# Swapping side chains on a minibinder for a β-hydroxyacyl-ACP dehydratase

The binder covers an exposed strand edge, a neighboring helix and nearby loops of β-hydroxyacyl-ACP dehydratase from Lentisphaerota. This surface mixes hydrophobic patches, open backbone groups and charged side chains. The 80-residue binder lays its first helix across it and pairs its first strand with the target's.

Target: MAGSLVLDSDFPGFRGHFPGNPILPGACLIEAAVQLISCGTGKALLLAEVERVKFFSPVKPGEEVKLDFNIEYLPDAISAKGTMMSGDRKICTMKLKMTAGCCAG

Starting binder: NYEEYISRKVDNILLILEIISRRKGKARLTIFYSKYDVEDIVRELLRKARERGLNLRVEVEPNPEDPDNPDERRVRIEQN

In silico complex, binder last:
């Protein structure tokens, strides 16, 4: 499963991260992965656990970030493992556990 | 500056914990940092968590998946 992301300097996630040196928060990269996987599987997914995450380098406005994830279907969850790249530069790696968002009890 | 760098890491952790806890009010996060800044990150994380009334358990250990990388630390964070 693959996708790409480009965020302009107007994206709210850059606000306050830092005057003169805007850097995308790592939490935004995780949310982007959840949205990619939700779209690709056709499921409304919520993040249940970050089983591992590493951040190697920051993302600045205008950089294209390519997402590449492998999906594993579990009985009660979806596990996704993947990498995000900007050109040849590794941005992050992560393994996420996600569940369906419709859980009214 | 270094203080902003640490604050950014801690704010990122808190945001990730908030995203996970939406589901059940509990959160588990495993994240990796270098040994050179991990103590400052954990100290500031626990300071901010105390200010917010969050109950966090934090464990730091060498990365068991890559024991030949002596600089990498596995940080496991649990929120009740």
């Amino acid at each position: 499963m693959a996708g790409s992301l480009v965020l302009d300097s107007d994206f709210p996630g850059f606000r306050g991260h830092f005057p003169g040196n805007p850097i995308l928060p790592g939490a935004c990269l995780i949310e982007a992965a959840v949205q990619l996987i939700s779209c690709g599987t056709g499921k409304a997914l919520l993040l249940a656990e970050v089983e591992r995450v590493k951040f190697f380098s920051p993302v600045k406005p205008g950089e294209e970030v390519k997402l590449d994830f492998n999906i594993e279907y579990l009985p009660d969850a979806i596990s996704a493992k993947g990498t995000m790249m900007s050109g040849d530069r590794k941005i992050c790696t992560m393994k996420l556990k996600m569940t369906a968002g419709c859980c009214a009890g | 500056n270094y203080e902003e760098y640490i604050s950014r890491k801690v704010d990122n952790i808190l945001l990730i914990l908030e995203i996970i806890s939406r589901r059940k009010g509990k959160a588990r996060l495993t994240i990796f940092y270098s040994k050179y800044d991990v103590e400052d990150i954990v100290r500031e994380l626990l300071r901010k968590a105390r200010e917010r009334g969050l109950n966090l358990r934090v464990e730091v250990e060498p990365n068991p998946e890559d024991p030949d990388n002596p600089d990498e630390r596995r940080v496991r964070i649990e929120q009740n």

All structures and binding effects here are computed, not measured. Each trial alters the reference, meaning the best design so far, and swapped positions always belong to the binder.

## Trial 1: L15→V/I31→S

Helix residue L15 rests on target A27, and strand residue I31 on target V53 and F55. Once both swaps are made, the binder is predicted to grip far more loosely than the reference. No reliable complex emerges. Both swaps remove hydrophobic bulk, so either could be responsible.

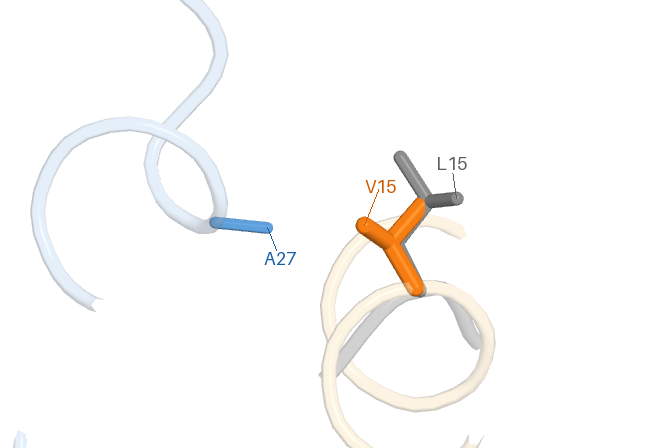
L15→V beside target A27, with the old side chain gray, the new one orange and the target's residues blue. These views use one predicted model apiece and draw its polar contacts as dashes; the description keeps to bonds found in a majority of the models.

## Trial 2: I31→N

Here I31, the partner of target V53 and F55, changes alone. The predicted change in binding is a large decrease, and the binder cannot be placed with confidence. A polar amide probably suits this hydrophobic patch poorly.

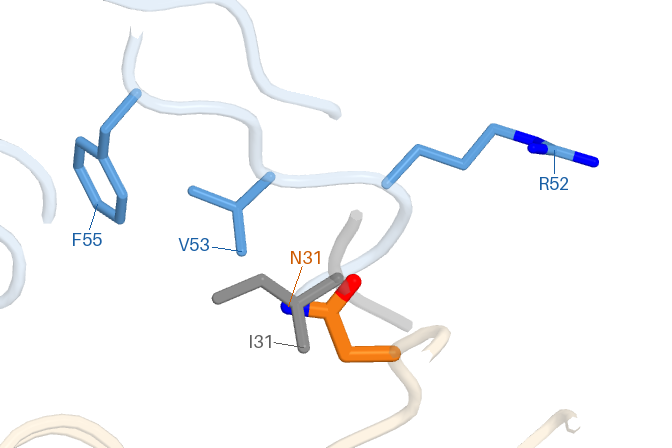
I31→N with target R52, V53 and F55.

## Trial 3: R8→L/F32→H

Helix residue R8 touches target H17, F18 and I23. Strand residue F32 lies against target R52 and K54 and shares backbone hydrogen bonding with V53. With both swaps present, the modelled hold loosens sharply. No dependable structure is available to separate their effects.

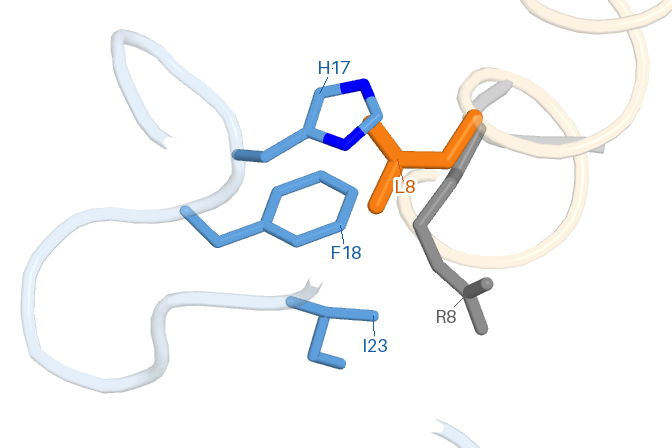
R8→L laid onto the earlier design's pose, with target H17, F18 and I23.

## Trial 4: E4→R/L15→I

On the first helix, E4 meets target F18 and L15 meets target A27. This form is predicted to perform far worse than the reference, and its placement is uncertain. Isoleucine, like valine, is β-branched and less suited to helices than leucine, but the charge reversal at position 4 could also be the cause.

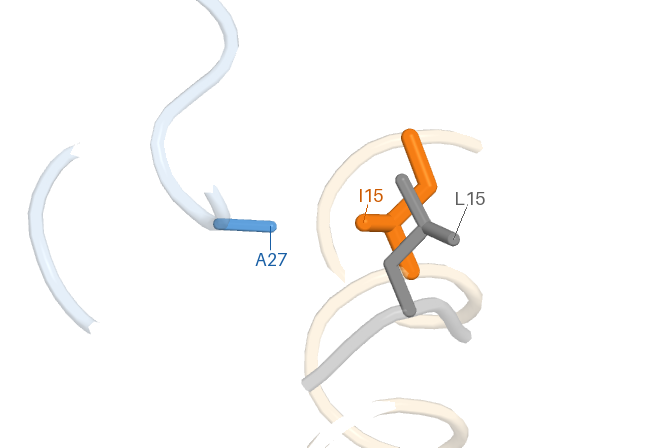
L15→I beside target A27.

## Trial 5: S7→D/R8→G

Helix residue S7 has no lasting target contact, while R8 reaches target H17, F18 and I23. Under these swaps, predicted binding is better, and the design becomes the reference. D7 stays clear of the target, G8 only grazes H17 and F18, and binder R23 loses its hydrogen bond to target T99. The contacts do not explain the gain, though it suggests that R8 is dispensable.

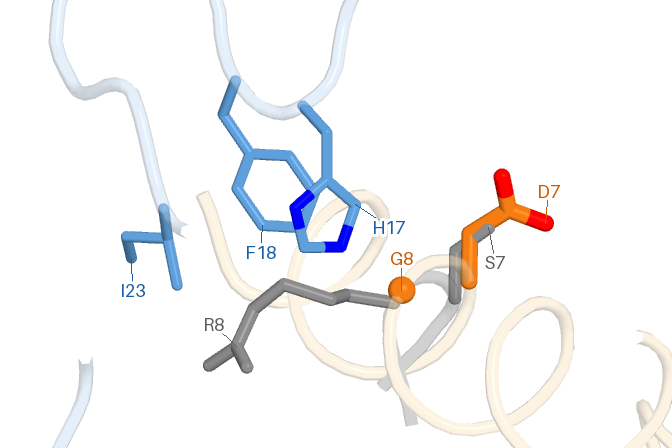
S7→D/R8→G with target H17, F18 and I23.

## Trial 6: N12→H/D66→E

Helix residue N12 sits against target G26 and hydrogen-bonds to the backbone of G26 and A27. Loop residue D66 brushes target K54. The pair counts as a heavy loser for predicted binding and yields no trustworthy complex. A histidine ring may not fit where the small amide does, although its effect is not isolated.

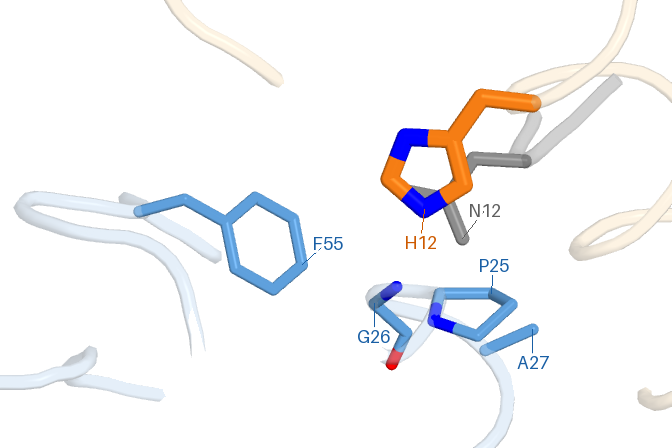
N12→H with target P25, G26, A27 and F55.

## Trial 7: E72→T

E72, on the third strand, lies against target K54 and forms a salt bridge with it. Once it becomes threonine, the expected grip is far looser, and the binding mode is unresolved. Threonine is short and uncharged, so losing the salt bridge is the likely cause.

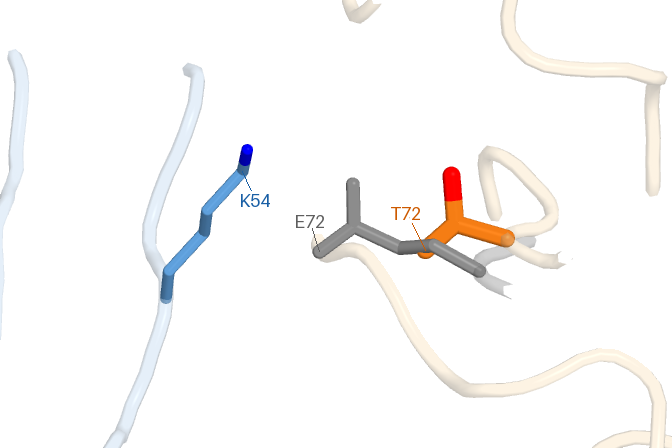
E72→T beside target K54.

## Trial 8: N12→Q

N12, bonded to the target backbone at G26 and A27, now changes alone. The computed effect on binding is a large decrease. Q12 loses those bonds and touches target F55 instead, while binder I20 shifts from target A48 to V50. One extra methylene apparently carries the amide past its partners, so length seems to matter as well as chemistry.

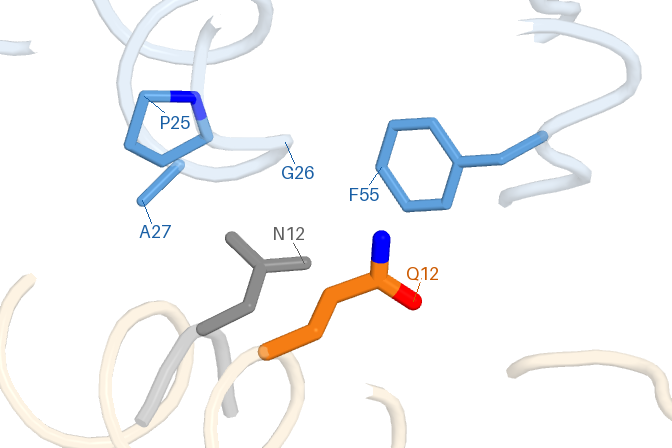
N12→Q with target P25, G26, A27 and F55.

## Trial 9: E65→M

Loop residue E65 forms a salt bridge with target R52. With methionine in its place, the predicted hold loosens. M65 hardly reaches R52, and the loss probably reflects the missing negative charge.

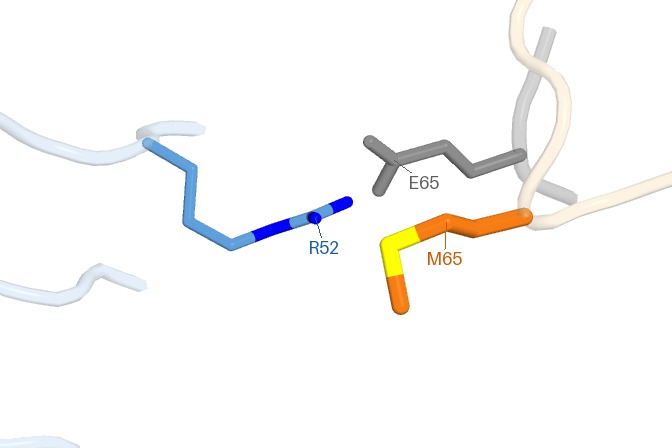
E65→M beside target R52.

## Trial 10: I31→T/F32→H

I31 covers target V53 and F55, and F32 lies along target R52 and K54. This form is predicted to perform worse than the reference. Both new residues hydrogen-bond to the backbone of V53, and H32 still touches K54, but the pair's packing against V53, F55 and R52 is gone. Polar bonds seem a poor exchange for that packing, though neither swap can be blamed alone.

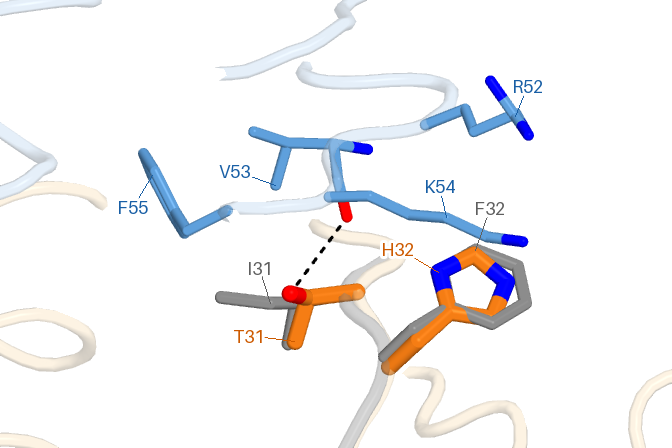
I31→T/F32→H with target R52, V53, K54 and F55.

## Trial 11: R23→N/D68→G

R23, in the loop after the first helix, touches target A48. D68, in another loop, has no persistent target contact. Under these swaps, modelled binding is better, and both are carried into the new reference. N23 nestles against target L46, L47 and A48 and hydrogen-bonds to T99 and the backbone of L47. Its compact amide plausibly explains the gain, although G68, still without target contact, may help the loop conformation.

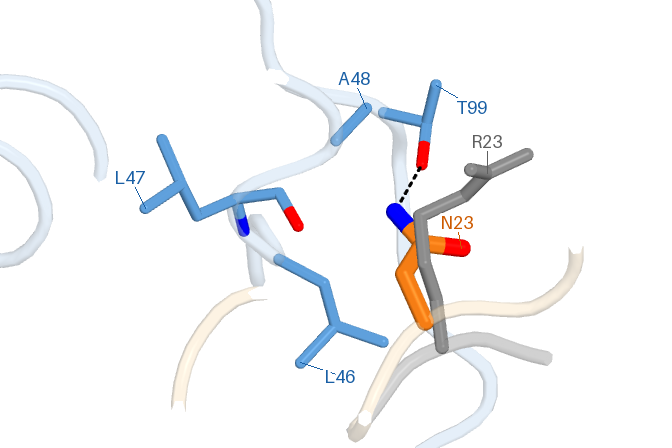
R23→N with target L46, L47, A48 and T99.

## Trial 12: D66→A

D66 makes only glancing contact with target K54. The swap counts as neutral for predicted binding and is not kept. A66 has no regular target contact, binder I20 gains target V50, and binder N23 loses A48. This acid appears to contribute little, unlike E72 at the same lysine.

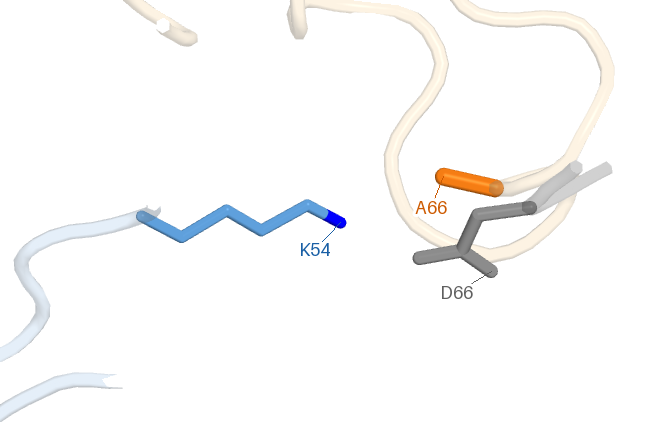
D66→A near target K54.

## Trial 13: L29→I/T30→E

On the pairing strand, L29 touches target V50. T30 pairs its backbone with target V50 and V53 and also hydrogen-bonds to the backbone of E51. Once both are swapped, the binder is expected to grip far more loosely.

I29 still touches V50. E30 gains a salt bridge to target R52 but loses the bonds to V50 and E51, and binder R22 loses its salt bridge to target E31. New contacts elsewhere, including a backbone bond from binder K26 to target A48, apparently cannot offset the disturbed strand pairing.

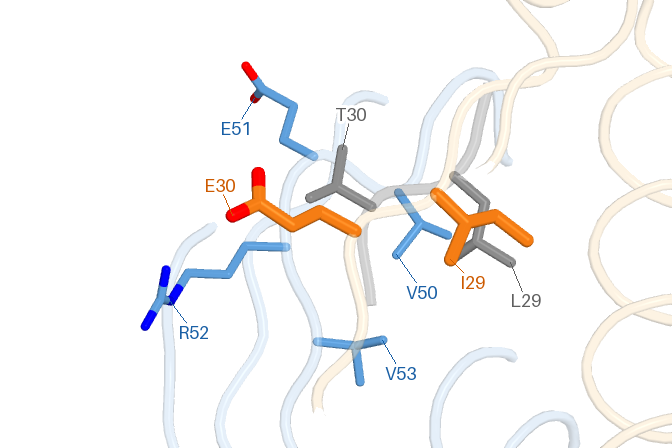
L29→I/T30→E with target V50, E51, R52 and V53.

## Trial 14: N23→K/L29→F

N23 contacts target L46, L47, A48 and T99, and L29 contacts target V50. The predicted change in binding is a large decrease. K23 keeps L46 and the bond to T99 but loses A48 and L47, including the backbone bond. F29 reaches target V53 as well as V50, while binder I19 leaves target A27 and binder D66 bridges to target K54. The lost backbone bond or crowding by the ring could be responsible.

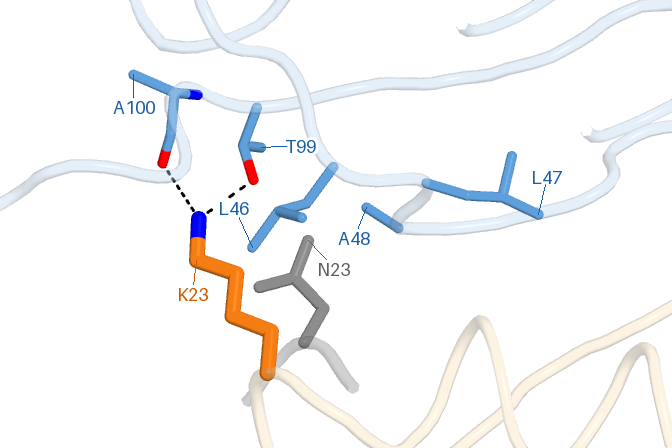
N23→K with target L46, L47, A48, T99 and A100.

## Trial 15: I16→F/R22→Y

Helix residue I16 fits against target A27 and I30, and R22 forms a salt bridge with target E31. With both swaps present, the computed hold loosens greatly, and no credible arrangement emerges. Phenylalanine may be too bulky here, and tyrosine cannot supply the positive charge, so either could account for the loss.

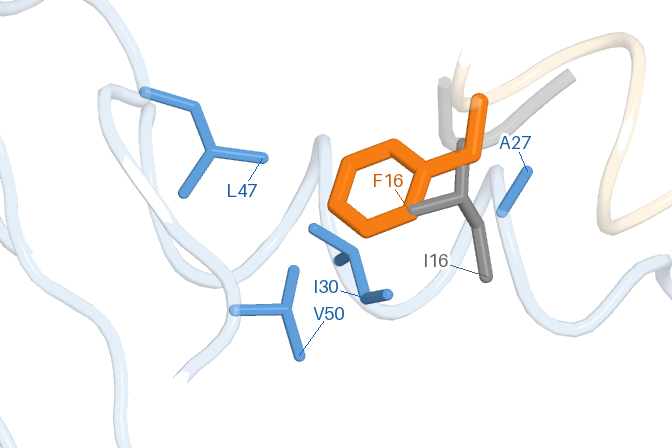
I16→F laid onto the earlier design's pose, with target A27, I30, L47 and V50.

## Trial 16: I19→V

Helix residue I19 touches target A27, E31 and L47. The valine form is predicted to perform on a par with the reference, which stays unchanged. V19 keeps E31 and L47 but loses A27. Other contacts reshuffle: binder L15 also leaves A27, for example, while I16 and I20 gain target F55 and V50 respectively. Such adjustments may make up for the missing methyl group.

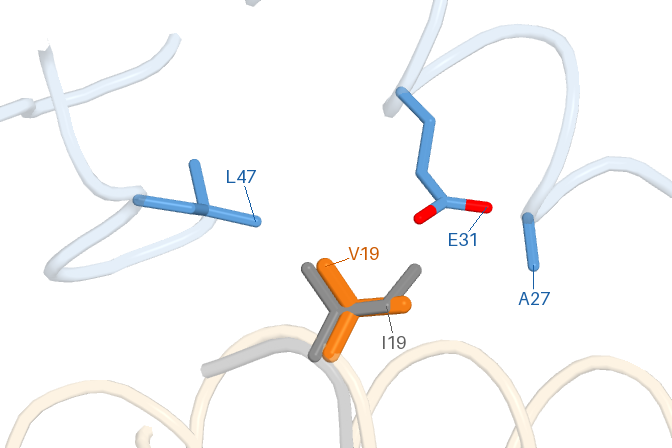
I19→V with target A27, E31 and L47.

## Trial 17: Y2→R

Y2, at the start of the first helix, has no sustained target contact. Under this swap, predicted binding is better, and it enters the reference. R2 makes no sustained contact either, so the interface offers no explanation.

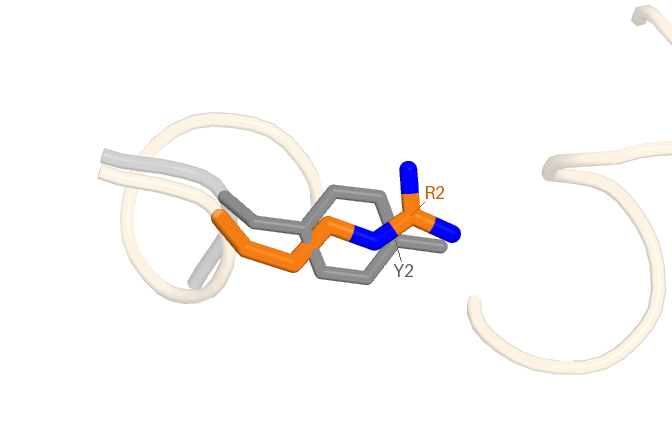
Y2→R, with no target residue close enough to be drawn.

## The resulting design

The best design carries Y2→R/S7→D/R8→G/R23→N/D68→G. It is predicted to bind far better than the starting binder, with a confidently modelled interface.

Final binder: NREEYIDGKVDNILLILEIISRNKGKARLTIFYSKYDVEDIVRELLRKARERGLNLRVEVEPNPEDPGNPDERRVRIEQN

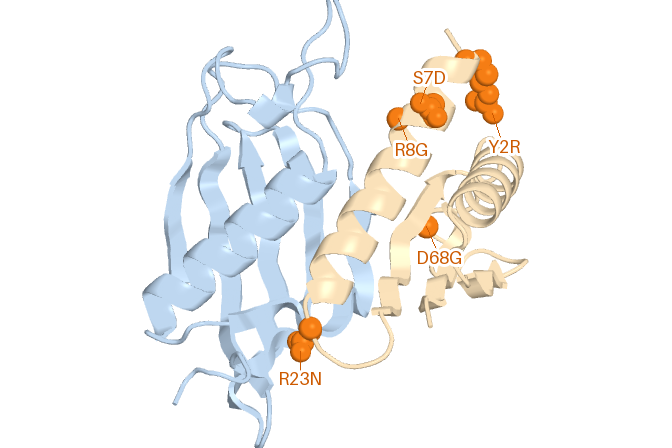
The whole final complex, with the target pale blue, the binder pale orange and side chains that differ from the start as orange spheres.

## What this target wants from a binder

The predictions favor a strand paired with the target backbone from V50 to V53, with a hydrophobic side chain at binder position 31 covering target V53 and F55. Binder L29, T30 and F32 also seem worth keeping, although each changes only alongside another swap.

They favor asparagine at binder position 12, bonded to the target backbone at G26 and A27, and probably at position 23, bonded to target L47 and T99. Between these, aliphatic side chains at binder positions 15, 16, 19 and 20 cover target A27, I30, L47 and A48, and position 19 tolerates valine.

Opposite charges complete the modelled interface. Binder E72 and E65 are favored against target K54 and R52, while binder R22 and R28 pair with target E31 and E49, contributions that no trial isolates.

The predictions argue against polar residues at binder position 31, larger ones at position 12, neutralizing E65 or E72, and trading strand hydrogen bonds for a new salt bridge.